Nanobody binding to Alicyclobacillus thioredoxin 1

Target, thioredoxin 1 from Alicyclobacillus: MTELQCITSENVSVLAVKHSHLFLLADADWCEASQLFRKVVDEVRKECPDQFFWACIQADKEEDFCNRYGVQAVPSLLIFLQGSLFRRMVGYKSKEDLISQLADVWIQ

Starting nanobody (VHH): DVQLVESGGGLVQPGGSLRLSCAASGRTLSGRAVGWFRQAPGKAREFVVAIRGGVAFHDAVSLEGRFTISRDNAKNTVYLQINSLRPEDTAVYYCASTGESTTGPLNDELVYVYWGQGTLVTVSS

This is the structural model for those sequences.
Amino acid sequence: MTELQCITSENVSVLAVKHSHLFLLADADWCEASQLFRKVVDEVRKECPDQFFWACIQADKEEDFCNRYGVQAVPSLLIFLQGSLFRRMVGYKSKEDLISQLADVWIQ
Amino acid sequence: DVQLVESGGGLVQPGGSLRLSCAASGRTLSGRAVGWFRQAPGKAREFVVAIRGGVAFHDAVSLEGRFTISRDNAKNTVYLQINSLRPEDTAVYYCASTGESTTGPLNDELVYVYWGQGTLVTVSS
């Protein structure tokens, strides 16, 4: 299991096209809600196929990204399928809730 | 040279709603982060939520979705909508603004340069 890679606004489009599934966590290191959700994300991605690409982006430092993809709160999990934003999940989710909301993504 | 004035506090029933306003004068809030803090009687002041650009950053308590922060740059004002009010929300609510181009964790009071006087929210028990 690789560490969650932090990326910047300029990397997002390239990575979204390069990978069939990109799971991008928009968070902020100092934000308590983000810290709690990052732990959940780490647990969930251990149960996912290794081919799924997971990354984080610091929303408080990447304003252009937030404007482009409509991020209005952290934490948010953005799911890109085949280069296109498929889903934006806003706010903290429990492990069970996150897994349930990812069920249809695993089929695709 | 930025002056902040909070308004909208008052006495409310449990389950009610309030919208707090933080109006700025002197200089624009665009390009600055704005945070809301609260201090309940006998307790330390605590971070509630901040906004930088168009992104909200919530404390764990404000995660419940009862707190919504928004910004109106044309009116140079930031709002805090509080819904489903509970007695534990009783506090003096303060808004604060960073300097221009300030970096740092928005939950840290030391990041904020300008502070309002506070507005009292009382939720009857």

The site comprised target A28, W30 to A33 and L36; a helical stretch with A59, D60, E63, C66 and N67; and the loop residues V71 to V74 and Y92. The starting binder met it mainly through CDR2, while CDR3 and framework F47 lay against target W30. Numbering is sequential along each chain and follows no antibody scheme.

All structures and outcomes here came from computational predictions assessed at the interface, and none was measured. Each variant was made from, and compared with, the best design so far, called the template.

V55D with L106G was predicted to weaken binding greatly, and the starting design stayed as the template. Binder V55 had rested on target C66 and A73, and binder L106 on target W30. The variant could not be placed reliably. A carboxylate in a nonpolar patch and the loss of a side chain beside the tryptophan were both plausible costs.

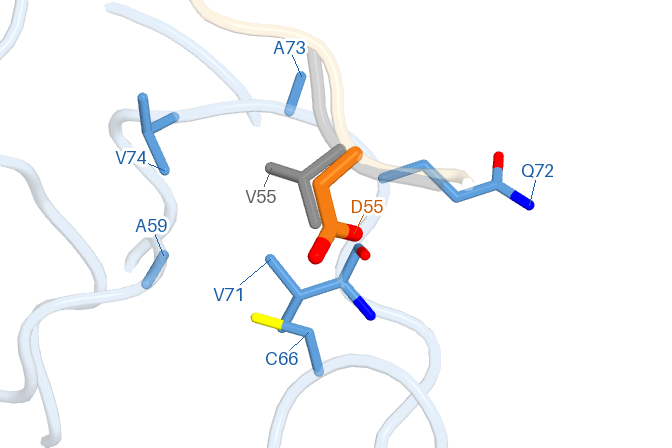
V55D overlaid on the template's pose near target C66, A73 and V74, with the old side chain in gray, the new one in orange and target residues in blue. In every panel, a dashed line is a polar contact in that particular model; the discussion ignores those that don't recur across predictions.

F57Y with D59S outperformed the template in silico and replaced it. Binder Y57 kept the phenylalanine's packing on target A28, W30, D60 and V74, lost that on target A59, and added a hydrogen bond to the target D60 backbone. Binder D59 had sat close to the similarly charged target E32, whereas S59 only grazed it, and the backbone of binder A60 now hydrogen-bonded to that glutamate. Relief of repulsion, the new polar contacts or both may have helped.

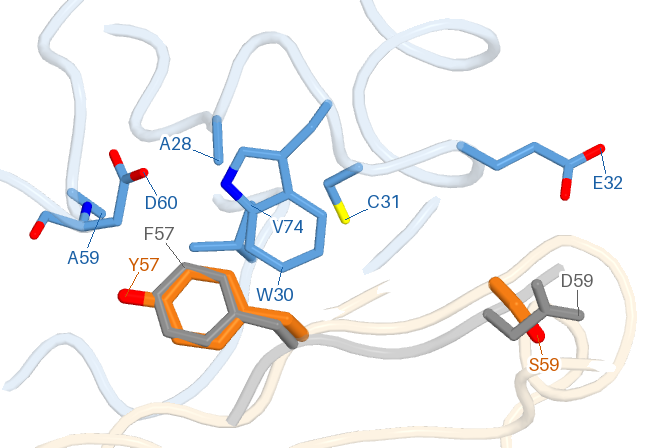
F57Y and D59S with target A28, W30, E32, D60 and V74.

Y57M, S59R, P105T and L106F together sharply reduced predicted binding and were dropped. Binder Y57 had spanned target A28, W30, D60 and V74, and binder P105 and L106 had also leaned on that tryptophan. No dependable pose emerged, perhaps because an aromatic ring and a loop-stiffening proline were removed at once.

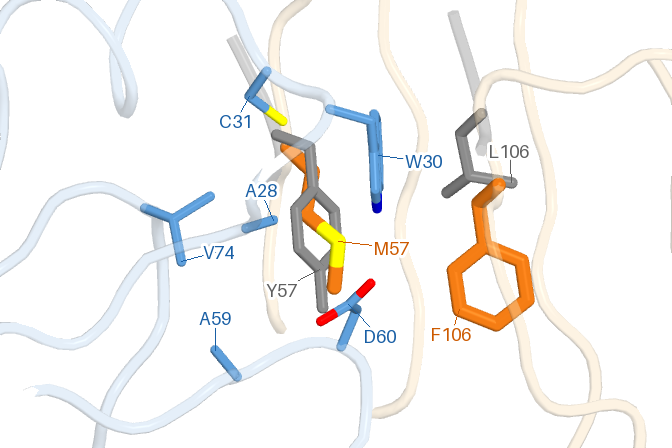
Y57M and L106F with target A28, W30, D60 and V74.

V55I with H58Y was predicted to strengthen binding, and both changes were carried forward. Binder I55 kept the valine's contacts with target C66 and A73 and exchanged target Q72 for E63. Binder H58 had made a backbone hydrogen bond with target A33, while Y58 packed against target A73, which binder A56 no longer did. Nearby, binder R52 gained a salt bridge to target E63, and the binder G53 backbone bonded to target N67. The larger side chains may have settled CDR2 against the helix.

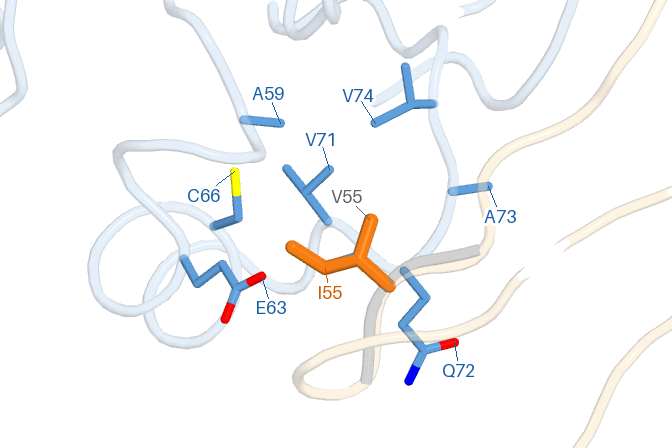
V55I with target E63, C66, Q72 and A73.

With G53S, A56S, L106H and V113T, predicted binding improved, and this variant became the template. Binder S53 traded the glycine's backbone bond to target N67 for packing and a hydrogen bond with target E63, against which binder R52 now also packed. Binder S56 kept the backbone pairing with target Q72 and V74, and binder H106 stayed on target W30, though binder I55 left target A73. Binder position 113 made no lasting contact before or after. Closer engagement of the glutamate was a likely reason, but no change was tested alone.

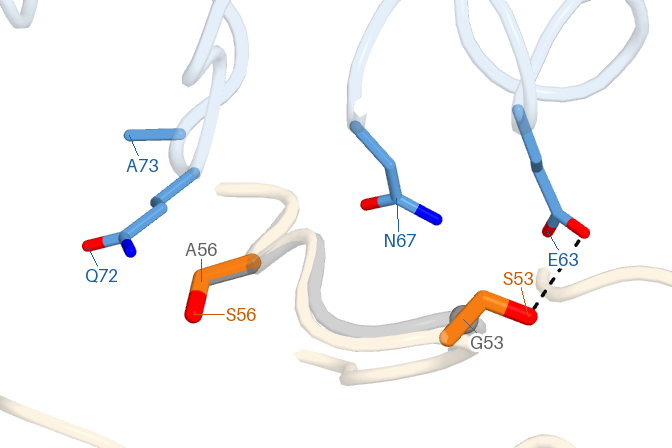
A56S and G53S with target E63, N67, Q72 and A73.

R52M, Y57L, Y58W and P105G underperformed by a wide margin in silico and were discarded. In the template, binder R52 paired with target E63, binder Y57 and P105 touched target W30, and binder Y58 made backbone bonds with target A33 and V74. The variant had no trustworthy pose, so the cost could not be divided among these sites.

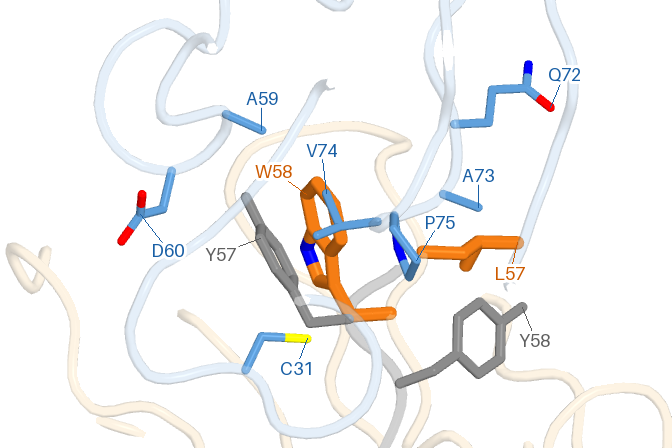
Y57L and Y58W overlaid on the template's pose near target C31, D60, A73 and V74.

I55P with Y58F was expected to hurt binding severely and was not kept. Binder I55 had lain against target E63 and C66, and binder Y58 against target A73. The new complex was too uncertain to read. Proline may have distorted the backbone next to binder S56, and loss of the tyrosine hydroxyl may also have mattered.

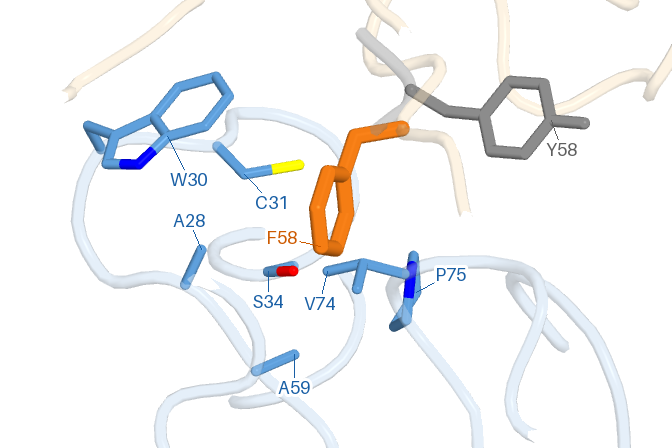
Y58F overlaid on the template's pose near target W30, C31, V74 and P75.

Y58M with S59K greatly reduced predicted binding, leaving the template in place. Binder M58 only brushed target C31 and A33, without the tyrosine's backbone bonds to target A33 and V74 or its packing on A73. Binder K59 took over the backbone bond to target A33, and binder V61 gained packing as binder A60 and L63 lost theirs. This suggested that the segment had slipped into a less favorable alignment.

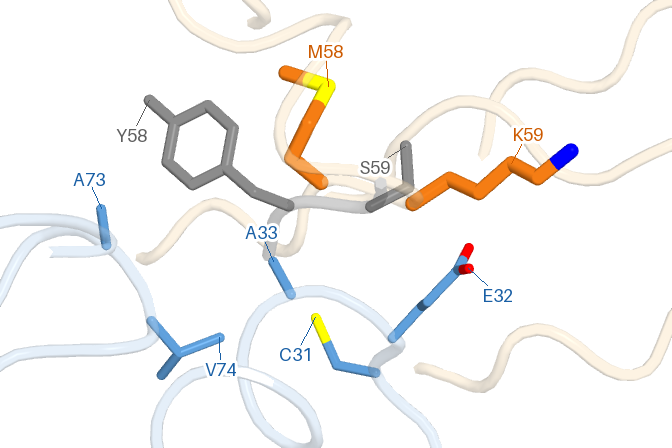
Y58M and S59K with target C31, E32, A33, A73 and V74.

S56R, Y57F, Y58F and S59N were predicted to weaken binding substantially and were set aside. Binder R56 preserved the backbone pairing with target Q72 and V74, and binder F57 packed much as the tyrosine had. Binder F58, however, lost its hold on target A33, A73 and V74, while the binder N59 backbone bonded to target E32 and A33. The resemblance to the previous variant hinted that an aromatic ring at binder position 58 was not enough to hold this segment in place.

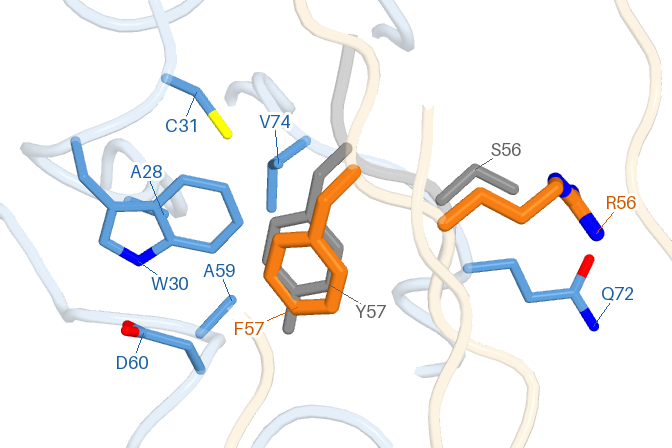
Y57F and S56R with target A28, W30, D60, Q72 and V74.

P105V with H106I fell far below the template in silico and was dropped. Both new side chains still touched target W30, but the backbone hydrogen bond from binder P105 to that residue was gone. In CDR2, binder R52 lost its salt bridge and packing with target E63, and binder S53 lost its packing there too. Two beta-branched residues may have reshaped CDR3 enough to tilt the whole binder.

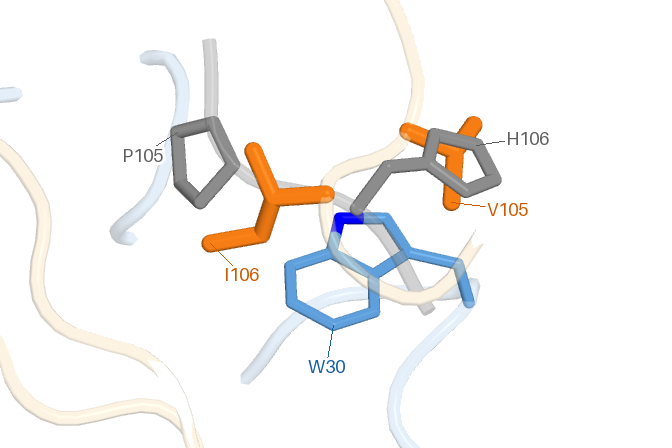
P105V and H106I beside target W30, with the old binder overlaid on the new pose.

For S53Q with Y57E, predicted binding was much reduced, and neither change was kept. Binder S53 had hydrogen-bonded to target E63, and binder Y57 had covered a largely nonpolar patch bordered by target D60. No reliable pose was available, but a glutamate there would presumably sacrifice ring packing and bring like charges together.

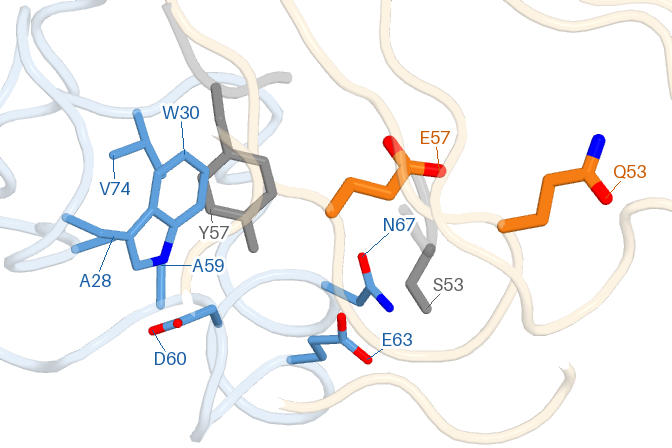
Y57E and S53Q overlaid on the template's pose near target W30, D60, E63 and N67.

Y57W with Y58P was expected to hurt binding greatly, so the template stood. The variant could not be positioned with confidence. Binder Y58 had bonded through its backbone to target A33 and V74, and proline lacks the amide hydrogen that such pairing often uses. Tryptophan may also have been too bulky for the space binder Y57 occupied between target W30 and V74.

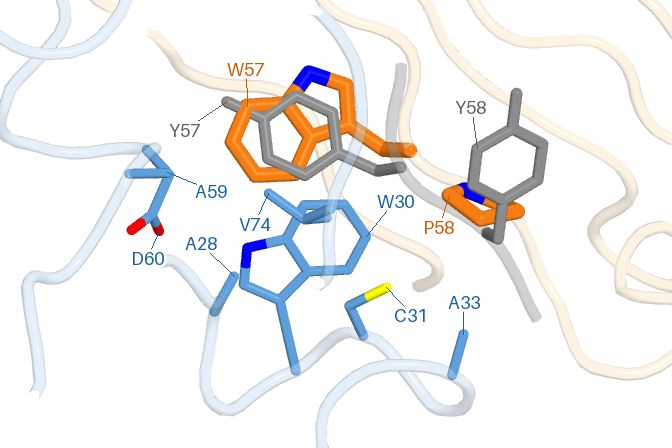
Y57W and Y58P with target W30, A33, D60 and V74.

S53R, I55L, S56G and H106Y underperformed in silico and were not adopted. Binder R53 replaced the serine's hydrogen bond with salt bridges to target E63 and D64, and binder L55 left target E63 to spread over target A59, C66 and V71 to V74. Binder G56 kept its backbone pairing, and binder Y106 stayed on target W30, although binder F47 came away from it. These seemingly richer contacts did not readily explain the result.

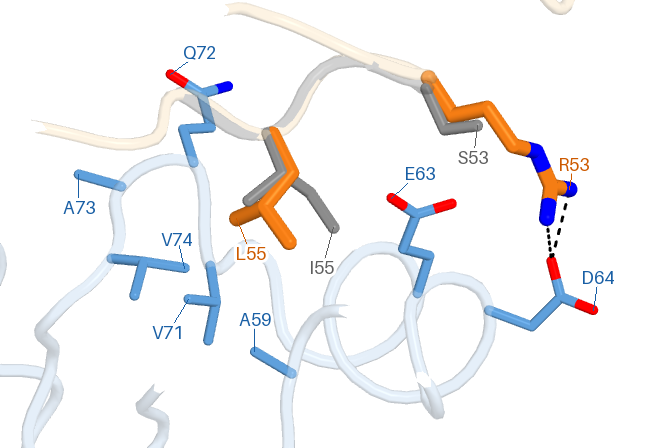
I55L and S53R with target E63, D64, V71, A73 and V74.

R52K, S53F, G54N and Y57L were predicted to weaken binding markedly and were discarded. Binder K52 bonded to the target D60 backbone in place of the salt bridge to target E63, so keeping the charge did not keep the pairing. Binder F53 packed on target D60 and E63 without the serine's hydrogen bond, and binder N54 hardly met the target. Binder L57 held target W30 and D60 but lost A28 and V74, probably because leucine covers less surface than an aromatic ring.

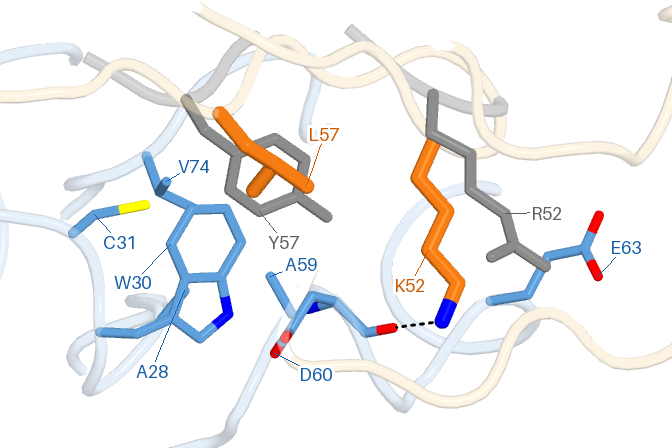
Y57L and R52K with target A28, W30, D60, E63 and V74.

S53G, I55V, Y57F and S59D, all returns to starting residues, strongly underperformed in silico and were dropped. Binder G53 and V55 no longer reached target E63, binder D59 again sat near target E32, and binder Y58 lost its backbone bond to target A33. Since binder F57 still packed broadly, the lost contacts and renewed repulsion seemed the likelier causes.

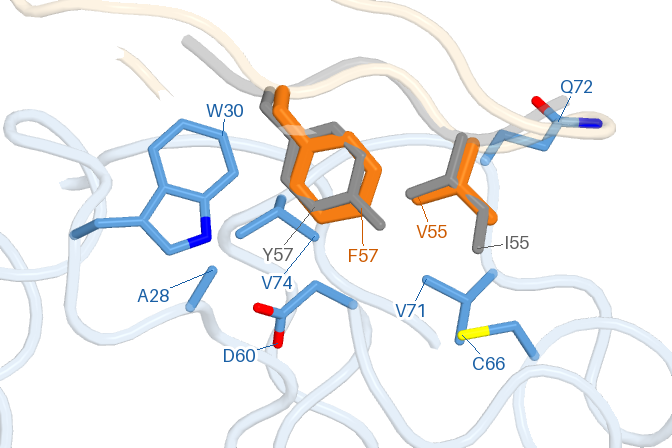
Y57F and I55V with target A28, W30, D60, C66 and V74.

R52I with N107K reduced predicted binding and was not kept. Binder I52 scarcely reached target E63 and could form no salt bridge, and binder S53 lost its packing there. Binder K107 still lay on target W30 but lacked the asparagine's hydrogen bond to its backbone. Either missing polar contact could have accounted for the decline.

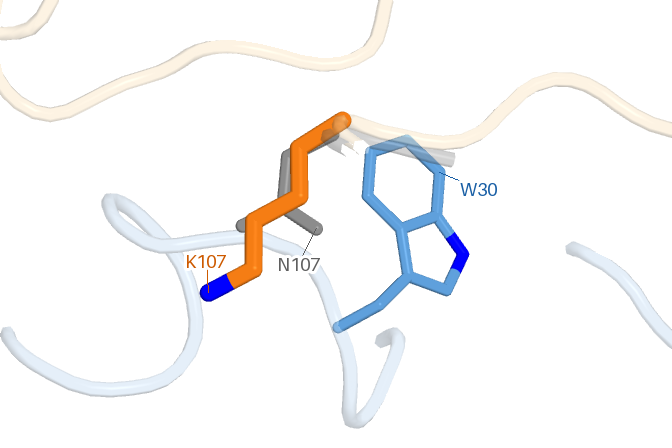
N107K beside target W30.

The best design overall was the template carrying G53S, V55I, A56S, F57Y, H58Y, D59S, L106H and V113T. It far outperformed the starting nanobody in silico, and its interface was predicted with confidence.

Final nanobody: DVQLVESGGGLVQPGGSLRLSCAASGRTLSGRAVGWFRQAPGKAREFVVAIRSGISYYSAVSLEGRFTISRDNAKNTVYLQINSLRPEDTAVYYCASTGESTTGPHNDELVYTYWGQGTLVTVSS

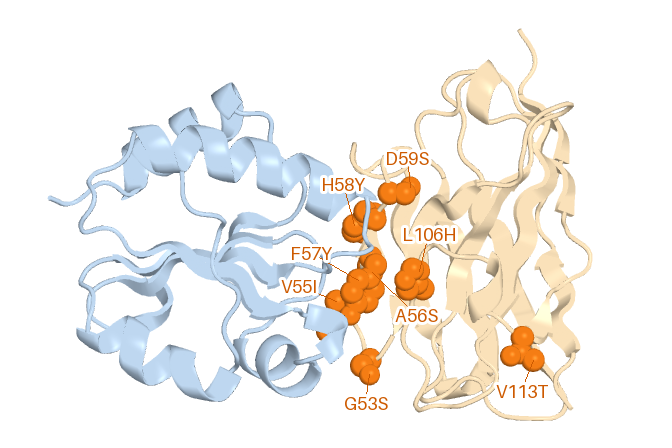
The whole final complex, with the target in pale blue, the binder in pale orange and side chains that differ from the start as orange spheres.

Because changes always came in groups, the preferences at single positions were inferred. The predictions favored a binder whose CDR2 paired with the target backbone, through S56 to target Q72 and V74 and through Y58 to target A33 and V74. The pairing at binder position 56 survived with alanine, serine, arginine or glycine. Tyrosine was favored at binder position 57, over target A28, W30, D60 and V74, although its early hydrogen bond to D60 did not persist, and at binder position 58, against target A73. Target E63 was best met by arginine at binder position 52 and a small hydrogen-bonding serine at 53, with an aliphatic isoleucine at 55 also covering target C66. Target W30 was best surrounded by binder F47, P105, H106 and N107, with the proline backbone and the asparagine supplying hydrogen bonds.

The predictions disfavored variants with acidic side chains at binder positions 55, 57 or 59, proline at 55 or 58, or any replacement of binder R52, Y57, Y58 or P105, even a conservative one. Overall, they favored keeping the backbone pairing and the hold on both target W30 and E63 over adding contacts with bulkier side chains.